The surface covered by this nanobody, on the phage head closure protein of Listeria innocua, was a patch of β-strands and their adjoining loops. The strands presented tryptophan, isoleucine, phenylalanine and leucine side chains alongside an arginine and a lysine, while the loops supplied a largely polar and charged set of neighbors. All structures and binding effects described here were predicted by computation, and none was measured experimentally.

Target sequence: MNKRLTFVEVKSSKDTISGQDILQNEDVFSCWYDEKQKYSDELSREVGTVLEYTKVIIIRQNQKFEIDSAWLVKMNSDLYEIEKINPAVDLDGFLLIYCRKKE

Starting nanobody: QVQLQESGGGSVQAGGSLRLSCVASGSISIVYVMDWYRQAPGKQRELVAGIFLGGSAYYGDFVKGRFTISRDNAKNTVYLQMDSLKPEDTAVYYCAALIELRSGPLGYYWGHGTQVTVSS

Predicted starting complex, target first:
């Protein structure tokens, strides 16, 4: 089963009829990903930090687009907020994205 | 330690086919991405194909549907089926992989390469 995610930008606009603010999701681009497992010592170090309860996603670095940490990530019909973006290794090529389900 | 070992290289006539294999072994926890690169004499190394643990594949533009990457996760093995080979495909083909070791961090590891030669 292929795992595909979509980066989403949330834009604010005003409803011309009601005058109320409207939040709209705009897809930016999509890519393939894997989910990295966290192990028990990693989980222990993350207790009480912003990384607690995050998923870690591996993507190939897209040379055309720099990932904006303000974007959301859509996976399996769920939306996630980005907490942190790190290189997966010392050399460019892959990114780790720490994300938390939006509720 | 991690070792990547390529096999299946050799010589074929133009229009022929070859199947490359690469097995990852060592103190491996997980092999996330497995890639094939190639390098011809006097040219820069270029990504041929890559495949995620979940099976999603990526190909370089020059492949144009002629090659197919696949993997056997139980054996930590990646394959490259190369069809409709051209003399321009002559190169050393390298396996590479994004691997998490049992002892710690992610790393990107390289094999020693296998020669592919396509005669006109």
């Amino acid at each position: 089963m292929n795992k595909r995610l979509t980066f989403v930008e949330v834009k604010s606009s005003k409803d011309t009829i009601s005058g109320q603010d409207i939040l709209q999701n705009e897809d930016v681009f999509s890519c393939w990903y894997d989910e990295k497992q966290k192990y028990s010592d990693e989980l222990s170090r993350e207790v009480g930090t912003v990384l607690e309860y995050t998923k870690v996603i591996i993507i190939r670095q897209n040379q055309k687009f720099e990932i904006d940490s303000a974007w959301l990530v859509k996976m399996n019909s769920d939306l996630y907020e980005i907490e942190k973006i790190n290189p997966a290794v010392d050399l460019d090529g892959f990114l780790l994205i720490y994300c938390r389900k939006k509720e | 330690q991690v070792q990547l070992q390529e096999s299946g290289g050799g010589s074929v006539q133009a229009g022929g086919s070859l199947r490359l294999s690469c097995v990852a072994s060592g103190s491996i926890s997980i092999v996330y991405v497995m890639d094939w690169y190639r390098q011809a004499p006097g040219k820069q190394r270029e990504l041929v194909a890559g495949i995620f643990l979940g099976g999603s594949a990526y190909y370089g533009d020059f492949v144009k549907g002629r090659f197919t990457i696949s993997r056997d996760n139980a054996k930590n093995t990646v394959y490259l089926q190369m069809d409709s080979l051209k003399p321009e495909d002559t190169a050393v083909y390298y396996c590479a992989a994004l691997i998490e070791l049992r002892s710690g961090p992610l790393g990107y590891y390289w094999g020693h390469g296998t020669q592919v030669t396509v005669s006109s």

Residues are numbered sequentially along each chain, not by an antibody scheme. In the starting model, the binder's CDR1 laid Tyr32 against target Lys36 and Ile58 and paired Asp35 with target Arg60. From CDR2, Phe52 rested on target Trp32, Tyr33, Asp34 and Ile59. CDR3 brought Leu98 and Tyr108 onto target Phe94. Each trial was made on the best design so far, the parent, and compared with it.

Trial 1 made S56G in CDR2, which was favored by the calculation. Binder Ser56 had leaned on target Trp32, whereas the glycine only grazed that residue and target Asn2. The gains appeared next door: the backbone of binder Ala57 formed a hydrogen bond to target Trp32, and binder Tyr58 formed one to target Arg60. Removing the side chain probably let this stretch settle more closely against the target. The design became the parent.

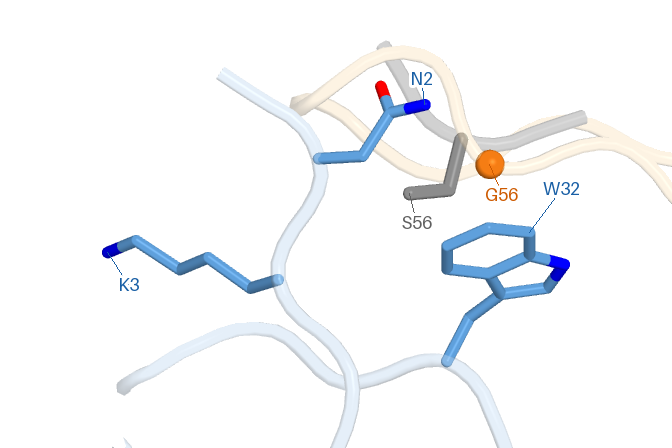
S56G near target Asn2, Lys3 and Trp32, with the old side chain in gray, the new residue in orange and target residues in blue. Here and below, any dashes link polar atoms that lie close in one sampled model; the text goes by what most predictions agree on, which may be fewer bonds.

In trial 2, L101F in CDR3 was predicted to be neutral. Neither leucine nor phenylalanine made lasting contact with the target, so the larger hydrophobic side chain apparently had nothing to bury itself against. The parent kept Leu101.

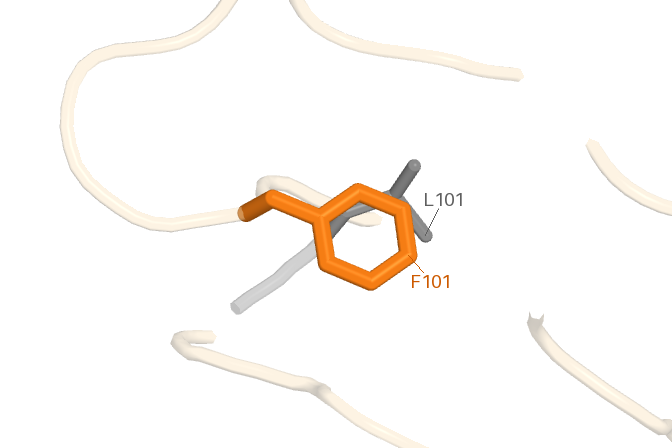
L101F, with no target residue close enough to be drawn.

Trial 3 introduced L53R in CDR2, and the result was expected to be a stronger binder. Binder Leu53 had engaged target Asp34 only through a backbone hydrogen bond. Arginine lay against that aspartate and formed a salt bridge with it, and the neighboring binder Phe52 gained contact with target Ile58. The new positive charge also came near target Lys3, but the pairing with the carboxylate seems to have outweighed any repulsion. Arg53 was carried forward.

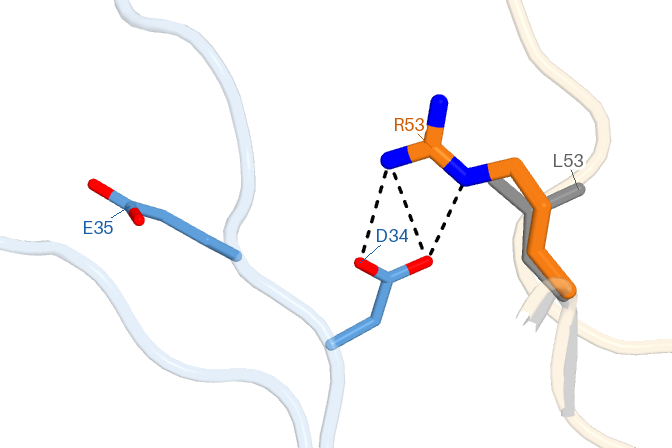
L53R beside target Asp34 and Glu35.

The calculation was indifferent to S103G in trial 4. This CDR3 position had no persistent contact with the target as either serine or glycine. Binder Arg53 lost its close packing against target Asp34, without an evident cost, and the parent stayed as it was.

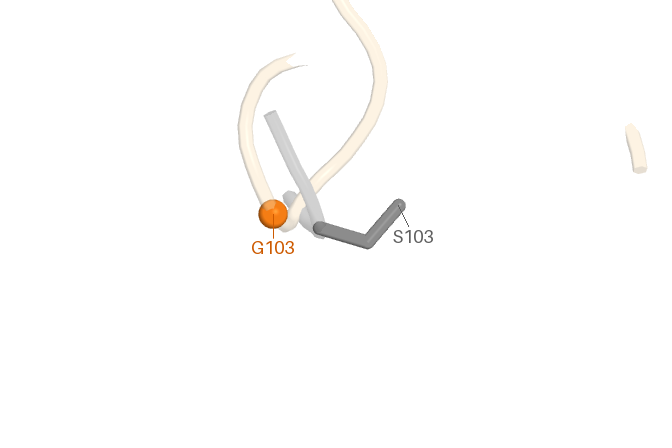
S103G, with no target residue within drawing range.

Trial 5 combined G54S+P105H and was predicted to be neutral. In CDR2, binder Gly54 had shared a main-chain hydrogen bond with target Asn2, and serine replaced this with packing against target Lys3. CDR3 position 105 stayed clear of the target as proline or histidine. Binder Phe52 lost its packing with target Ile58, as did binder Arg53 with target Asp34. The gains and losses may have balanced, and neither substitution was kept.

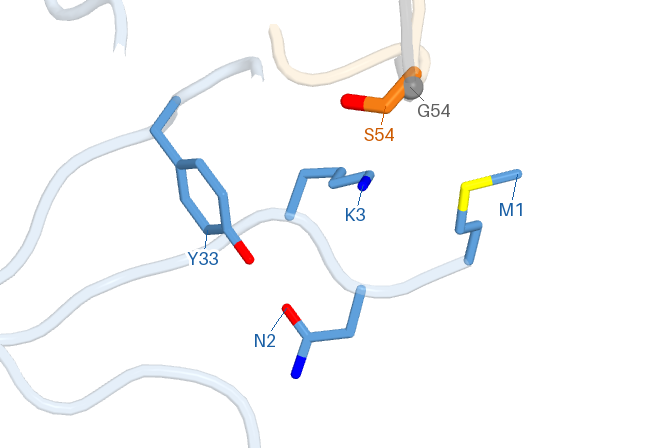
G54S among target Met1, Asn2, Lys3 and Tyr33.

In trial 6, F52I in CDR2 was disfavored by the calculation. The phenyl ring had spanned target Trp32, Tyr33, Ile58 and Ile59, and of these isoleucine reached only Trp32. The effect spread: binder framework residue Leu47 came away from target Arg60, binder Leu98 left target Ile58, and binder Glu100 lost its salt bridge to target Lys36. Hydrophobicity alone was apparently insufficient here, and the reach and flat face of the ring probably helped seat the wider interface. Phe52 stayed.

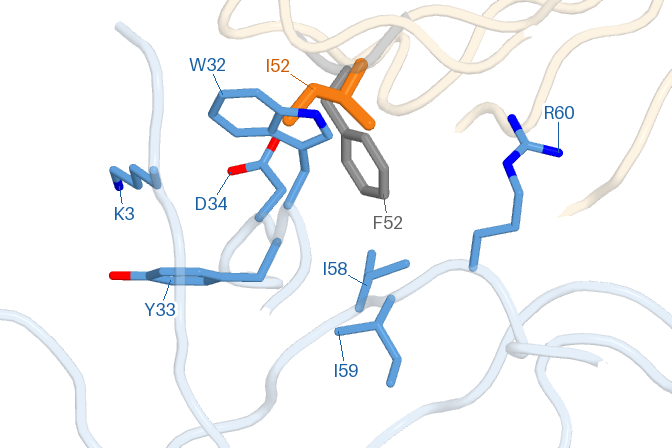
F52I with target Lys3, Trp32, Tyr33, Asp34, Ile58, Ile59 and Arg60.

Trial 7 paired Y58F+E100Q, a combination predicted to be beneficial. At CDR2 position 58, removing the hydroxyl ended the hydrogen bond to target Arg60 but left the ring against it. In CDR3, binder Glu100 had made a salt bridge with target Lys36 and had both touched and hydrogen-bonded to target Tyr39. Glutamine instead bonded to the backbone of target Gln37, and binder Ser29 also lost its hydrogen bond to target Tyr39.

With these polar interactions gone, the contacts do not readily explain the gain. A neutral amide may have been cheaper to withdraw from water than a carboxylate, but neither substitution was tested alone, so neither can take the credit. Both entered the parent.

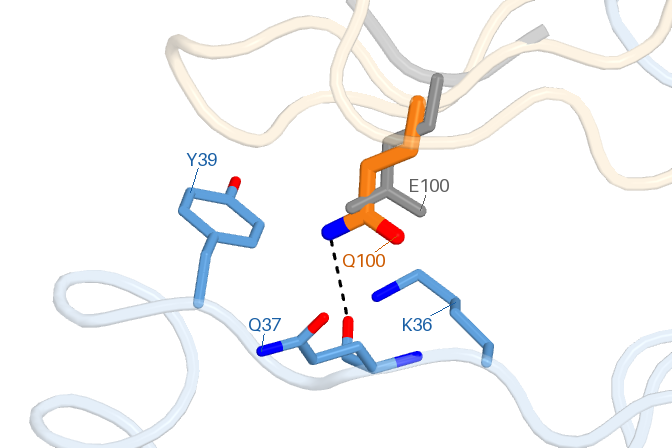
E100Q beside target Lys36, Gln37 and Tyr39.

F58H, in trial 8, was neither favored nor disfavored by the calculation. Histidine lay against target Arg60 as phenylalanine had, suggesting that a smaller, more polar ring could do the same job. The parent retained Phe58.

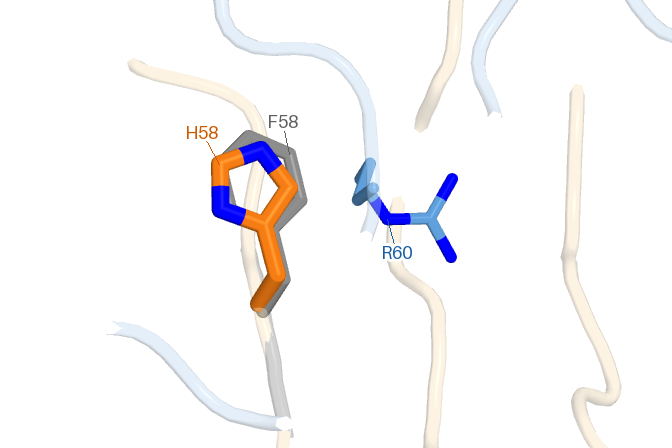
F58H next to target Arg60.

Trial 9 made Y32F+L98P and was predicted to be strongly deleterious. In the parent, Tyr32 of CDR1 had touched target Asp34, Lys36 and Ile58 and hydrogen-bonded to the backbone of target Gln37. Leu98 of CDR3 had covered target Ile58, Leu91 and Phe94. The variant could not be placed reliably on the target, so there were no new contacts to interpret. Phenylalanine lacks the hydrogen-bonding hydroxyl, and proline both shortens the hydrophobic reach and constrains the backbone. Either or both could have been responsible, and the pair was discarded.

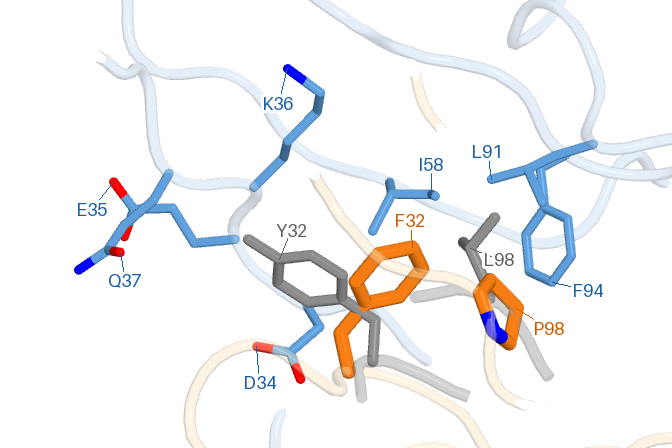
Y32F+L98P with target Asp34, Glu35, Lys36, Gln37, Ile58, Leu91 and Phe94.

With Y108R in CDR3, the design in trial 10 was expected to bind about as well as the parent. Arginine preserved the tyrosine's contact with target Phe94, and added packing against target Leu91 and a hydrogen bond to its backbone. It also put positive charge near target Arg60, which may have cancelled those gains. Tyr108 remained in the parent.

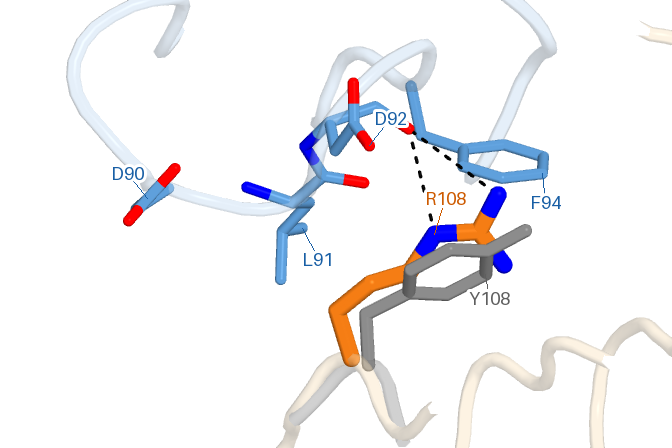
Y108R near target Asp90, Leu91, Asp92 and Phe94.

Trial 11 tested L98Y in CDR3, giving what was expected to be a weaker binder. Leucine had fitted among target Ile58, Leu91 and Phe94, but tyrosine kept only the first of these. Binder Leu106 lost target Leu91, and binder Tyr108 lost target Phe94. Binder Gln100 also exchanged its hydrogen bond to the target Gln37 backbone for contact with target Tyr39. The larger, more rigid side chain probably fitted this hydrophobic patch poorly and displaced the rest of the loop. Leu98 was kept.

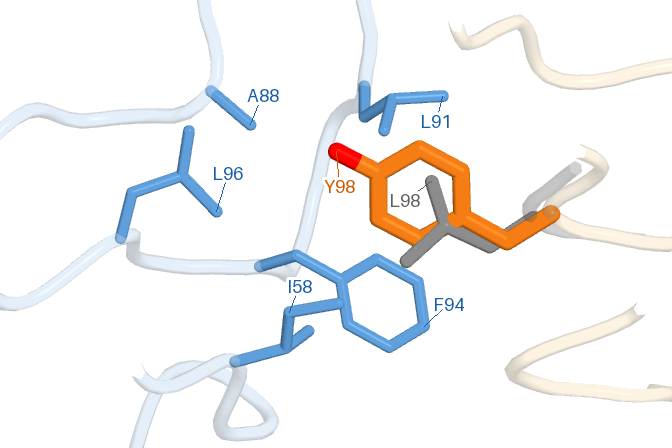
L98Y with target Ile58, Ala88, Leu91, Phe94 and Leu96.

In trial 12, G50Y in CDR2 was predicted to be neutral. Glycine had scarcely reached target Arg60, whereas tyrosine pressed against it, and binder Tyr37 gained a hydrogen bond to it. Meanwhile binder Leu47 and Phe58 lost their contacts with the same arginine. One set of partners seems simply to have replaced another, and the parent was unchanged.

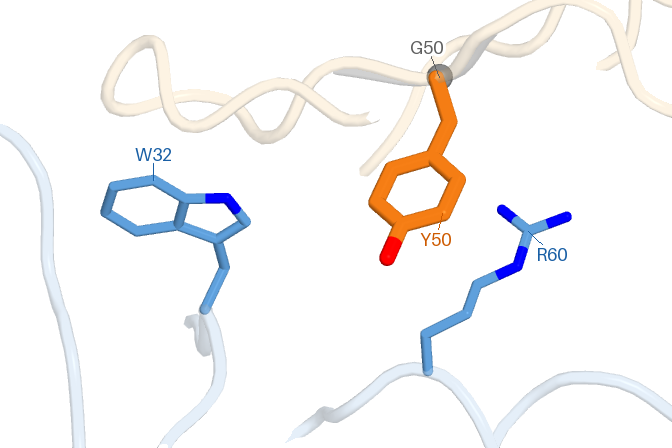
G50Y beside target Trp32 and Arg60.

Trial 13 made G54S on its own, and the calculation showed no clear preference. The main-chain hydrogen bond from binder Gly54 to target Asn2 gave way to a bond to the backbone of target Lys3, with serine nestling against both residues. This looked like an even exchange at the target's N-terminus, and Gly54 stayed.

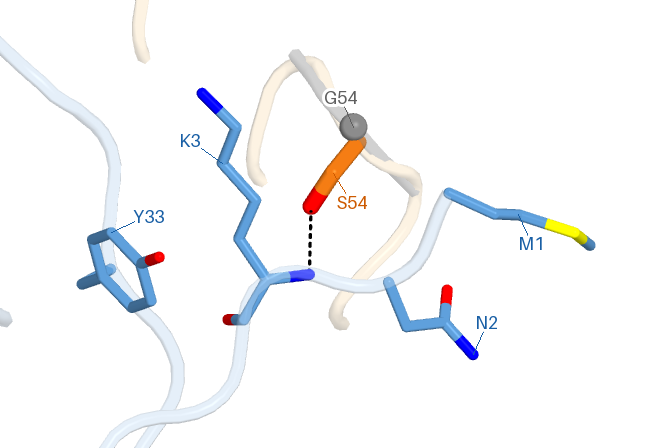
G54S with target Met1, Asn2, Lys3 and Tyr33.

R53L+G56V, in trial 14, was strongly disfavored by the calculation. Returning CDR2 position 53 to leucine replaced the salt bridge to target Asp34 with a backbone hydrogen bond, while valine at position 56 put a side chain back against target Trp32. Binder Phe52 lost target Ile58 and Ile59, and binder Leu47 lost target Arg60. New contacts from binder Ser29 and Gln100 to target Tyr39 did not compensate. Both substitutions undid features favored earlier, so both plausibly contributed, though their shares could not be separated. Neither was adopted.

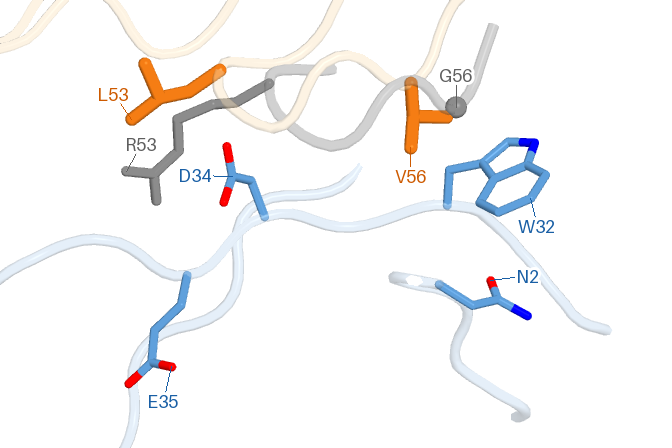
R53L+G56V near target Asn2, Trp32, Asp34 and Glu35.

Trial 15 combined Y32S+G56W, and this design was expected to be a much weaker binder. Serine at CDR1 position 32 touched and hydrogen-bonded to target Asp34, but gave up the tyrosine's contacts with target Lys36, Gln37 and Ile58. Tryptophan at CDR2 position 56 lay against target Asn2 and Trp32, while the hydrogen bond from the binder Ala57 backbone to target Trp32 disappeared. Binder Ile30 also left target Gln37, and binder Phe52 left target Ile58. A gap under CDR1, crowding under CDR2, or both could explain the result. The parent stood.

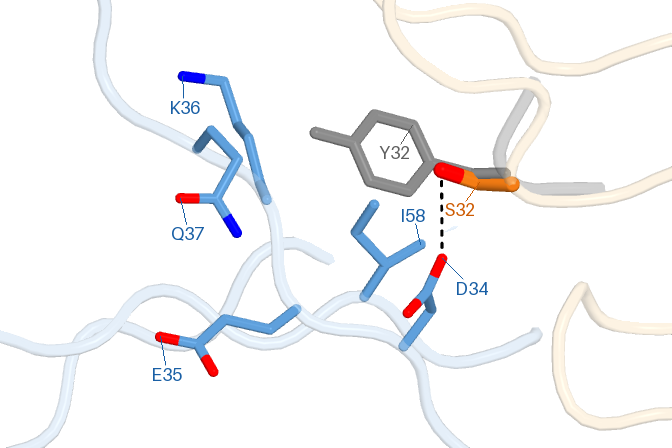
Y32S with target Asp34, Glu35, Lys36, Gln37 and Ile58.

In trial 16, F58Q+S103A was predicted to be neutral. Glutamine at CDR2 position 58 stayed against target Arg60 and added a hydrogen bond to it, while CDR3 position 103 only brushed target Tyr39 before and after. Binder Phe52 lost contact with target Asp34, and binder Leu98 and Leu106 with target Leu91, perhaps offsetting the new bond. The pair was not carried forward.

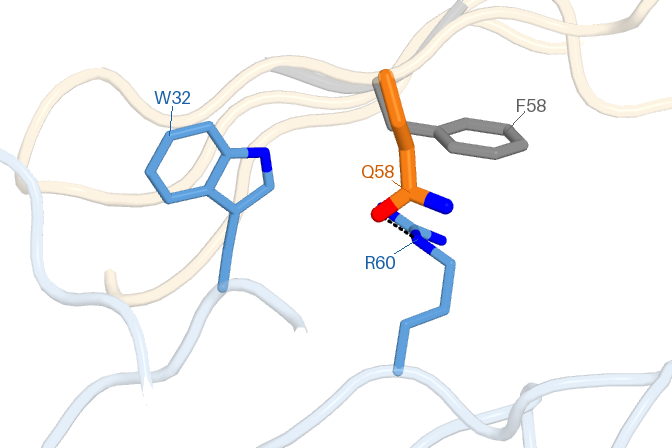
F58Q beside target Trp32 and Arg60.

The best design overall was the one from trial 7, carrying S56G+L53R+Y58F+E100Q. It was expected to be a much stronger binder than the starting nanobody, and its interface was modelled with confidence.

Final nanobody: QVQLQESGGGSVQAGGSLRLSCVASGSISIVYVMDWYRQAPGKQRELVAGIFRGGGAFYGDFVKGRFTISRDNAKNTVYLQMDSLKPEDTAVYYCAALIQLRSGPLGYYWGHGTQVTVSS

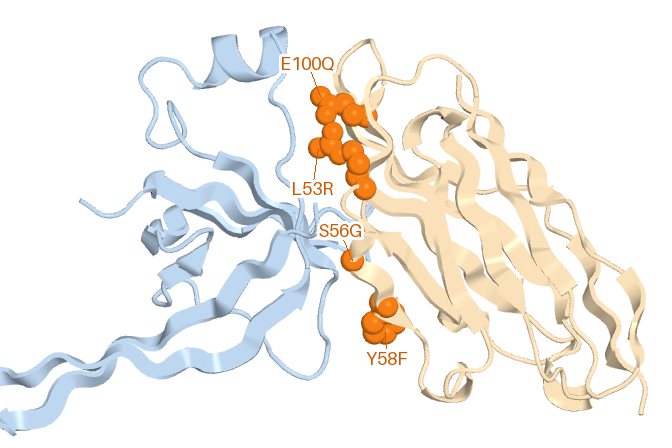
The whole final complex, with the target in pale blue, the binder in pale orange and the side chains that differ from the start as orange spheres.

Against this target, the predictions favored a closely fitted hydrophobic center. That meant an aromatic ring at binder position 52, reaching from target Trp32 to Ile58 and Ile59, and a leucine at 98 over target Ile58, Leu91 and Phe94. Binder Tyr32 also looked worth preserving, although it was only changed alongside other residues. Around this center, the calculation preferred arginine at 53, facing target Asp34, and glycine at 56, beside target Trp32. Binder Phe58 and Gln100 were favored as a pair, and the salt bridge from binder Asp35 to target Arg60 was retained but never tested.

Binder positions 50, 54, 58 and 108 tolerated other side chains, and changes at 101, 103 and 105, which made little or no contact, brought no predicted gain. The predictions argued against shrinking the ring at 52 or putting a bulky aromatic at 98. With less certainty, because the substitutions came in pairs, they also argued against proline at 98, loss of the tyrosine at 32 and added bulk at 56.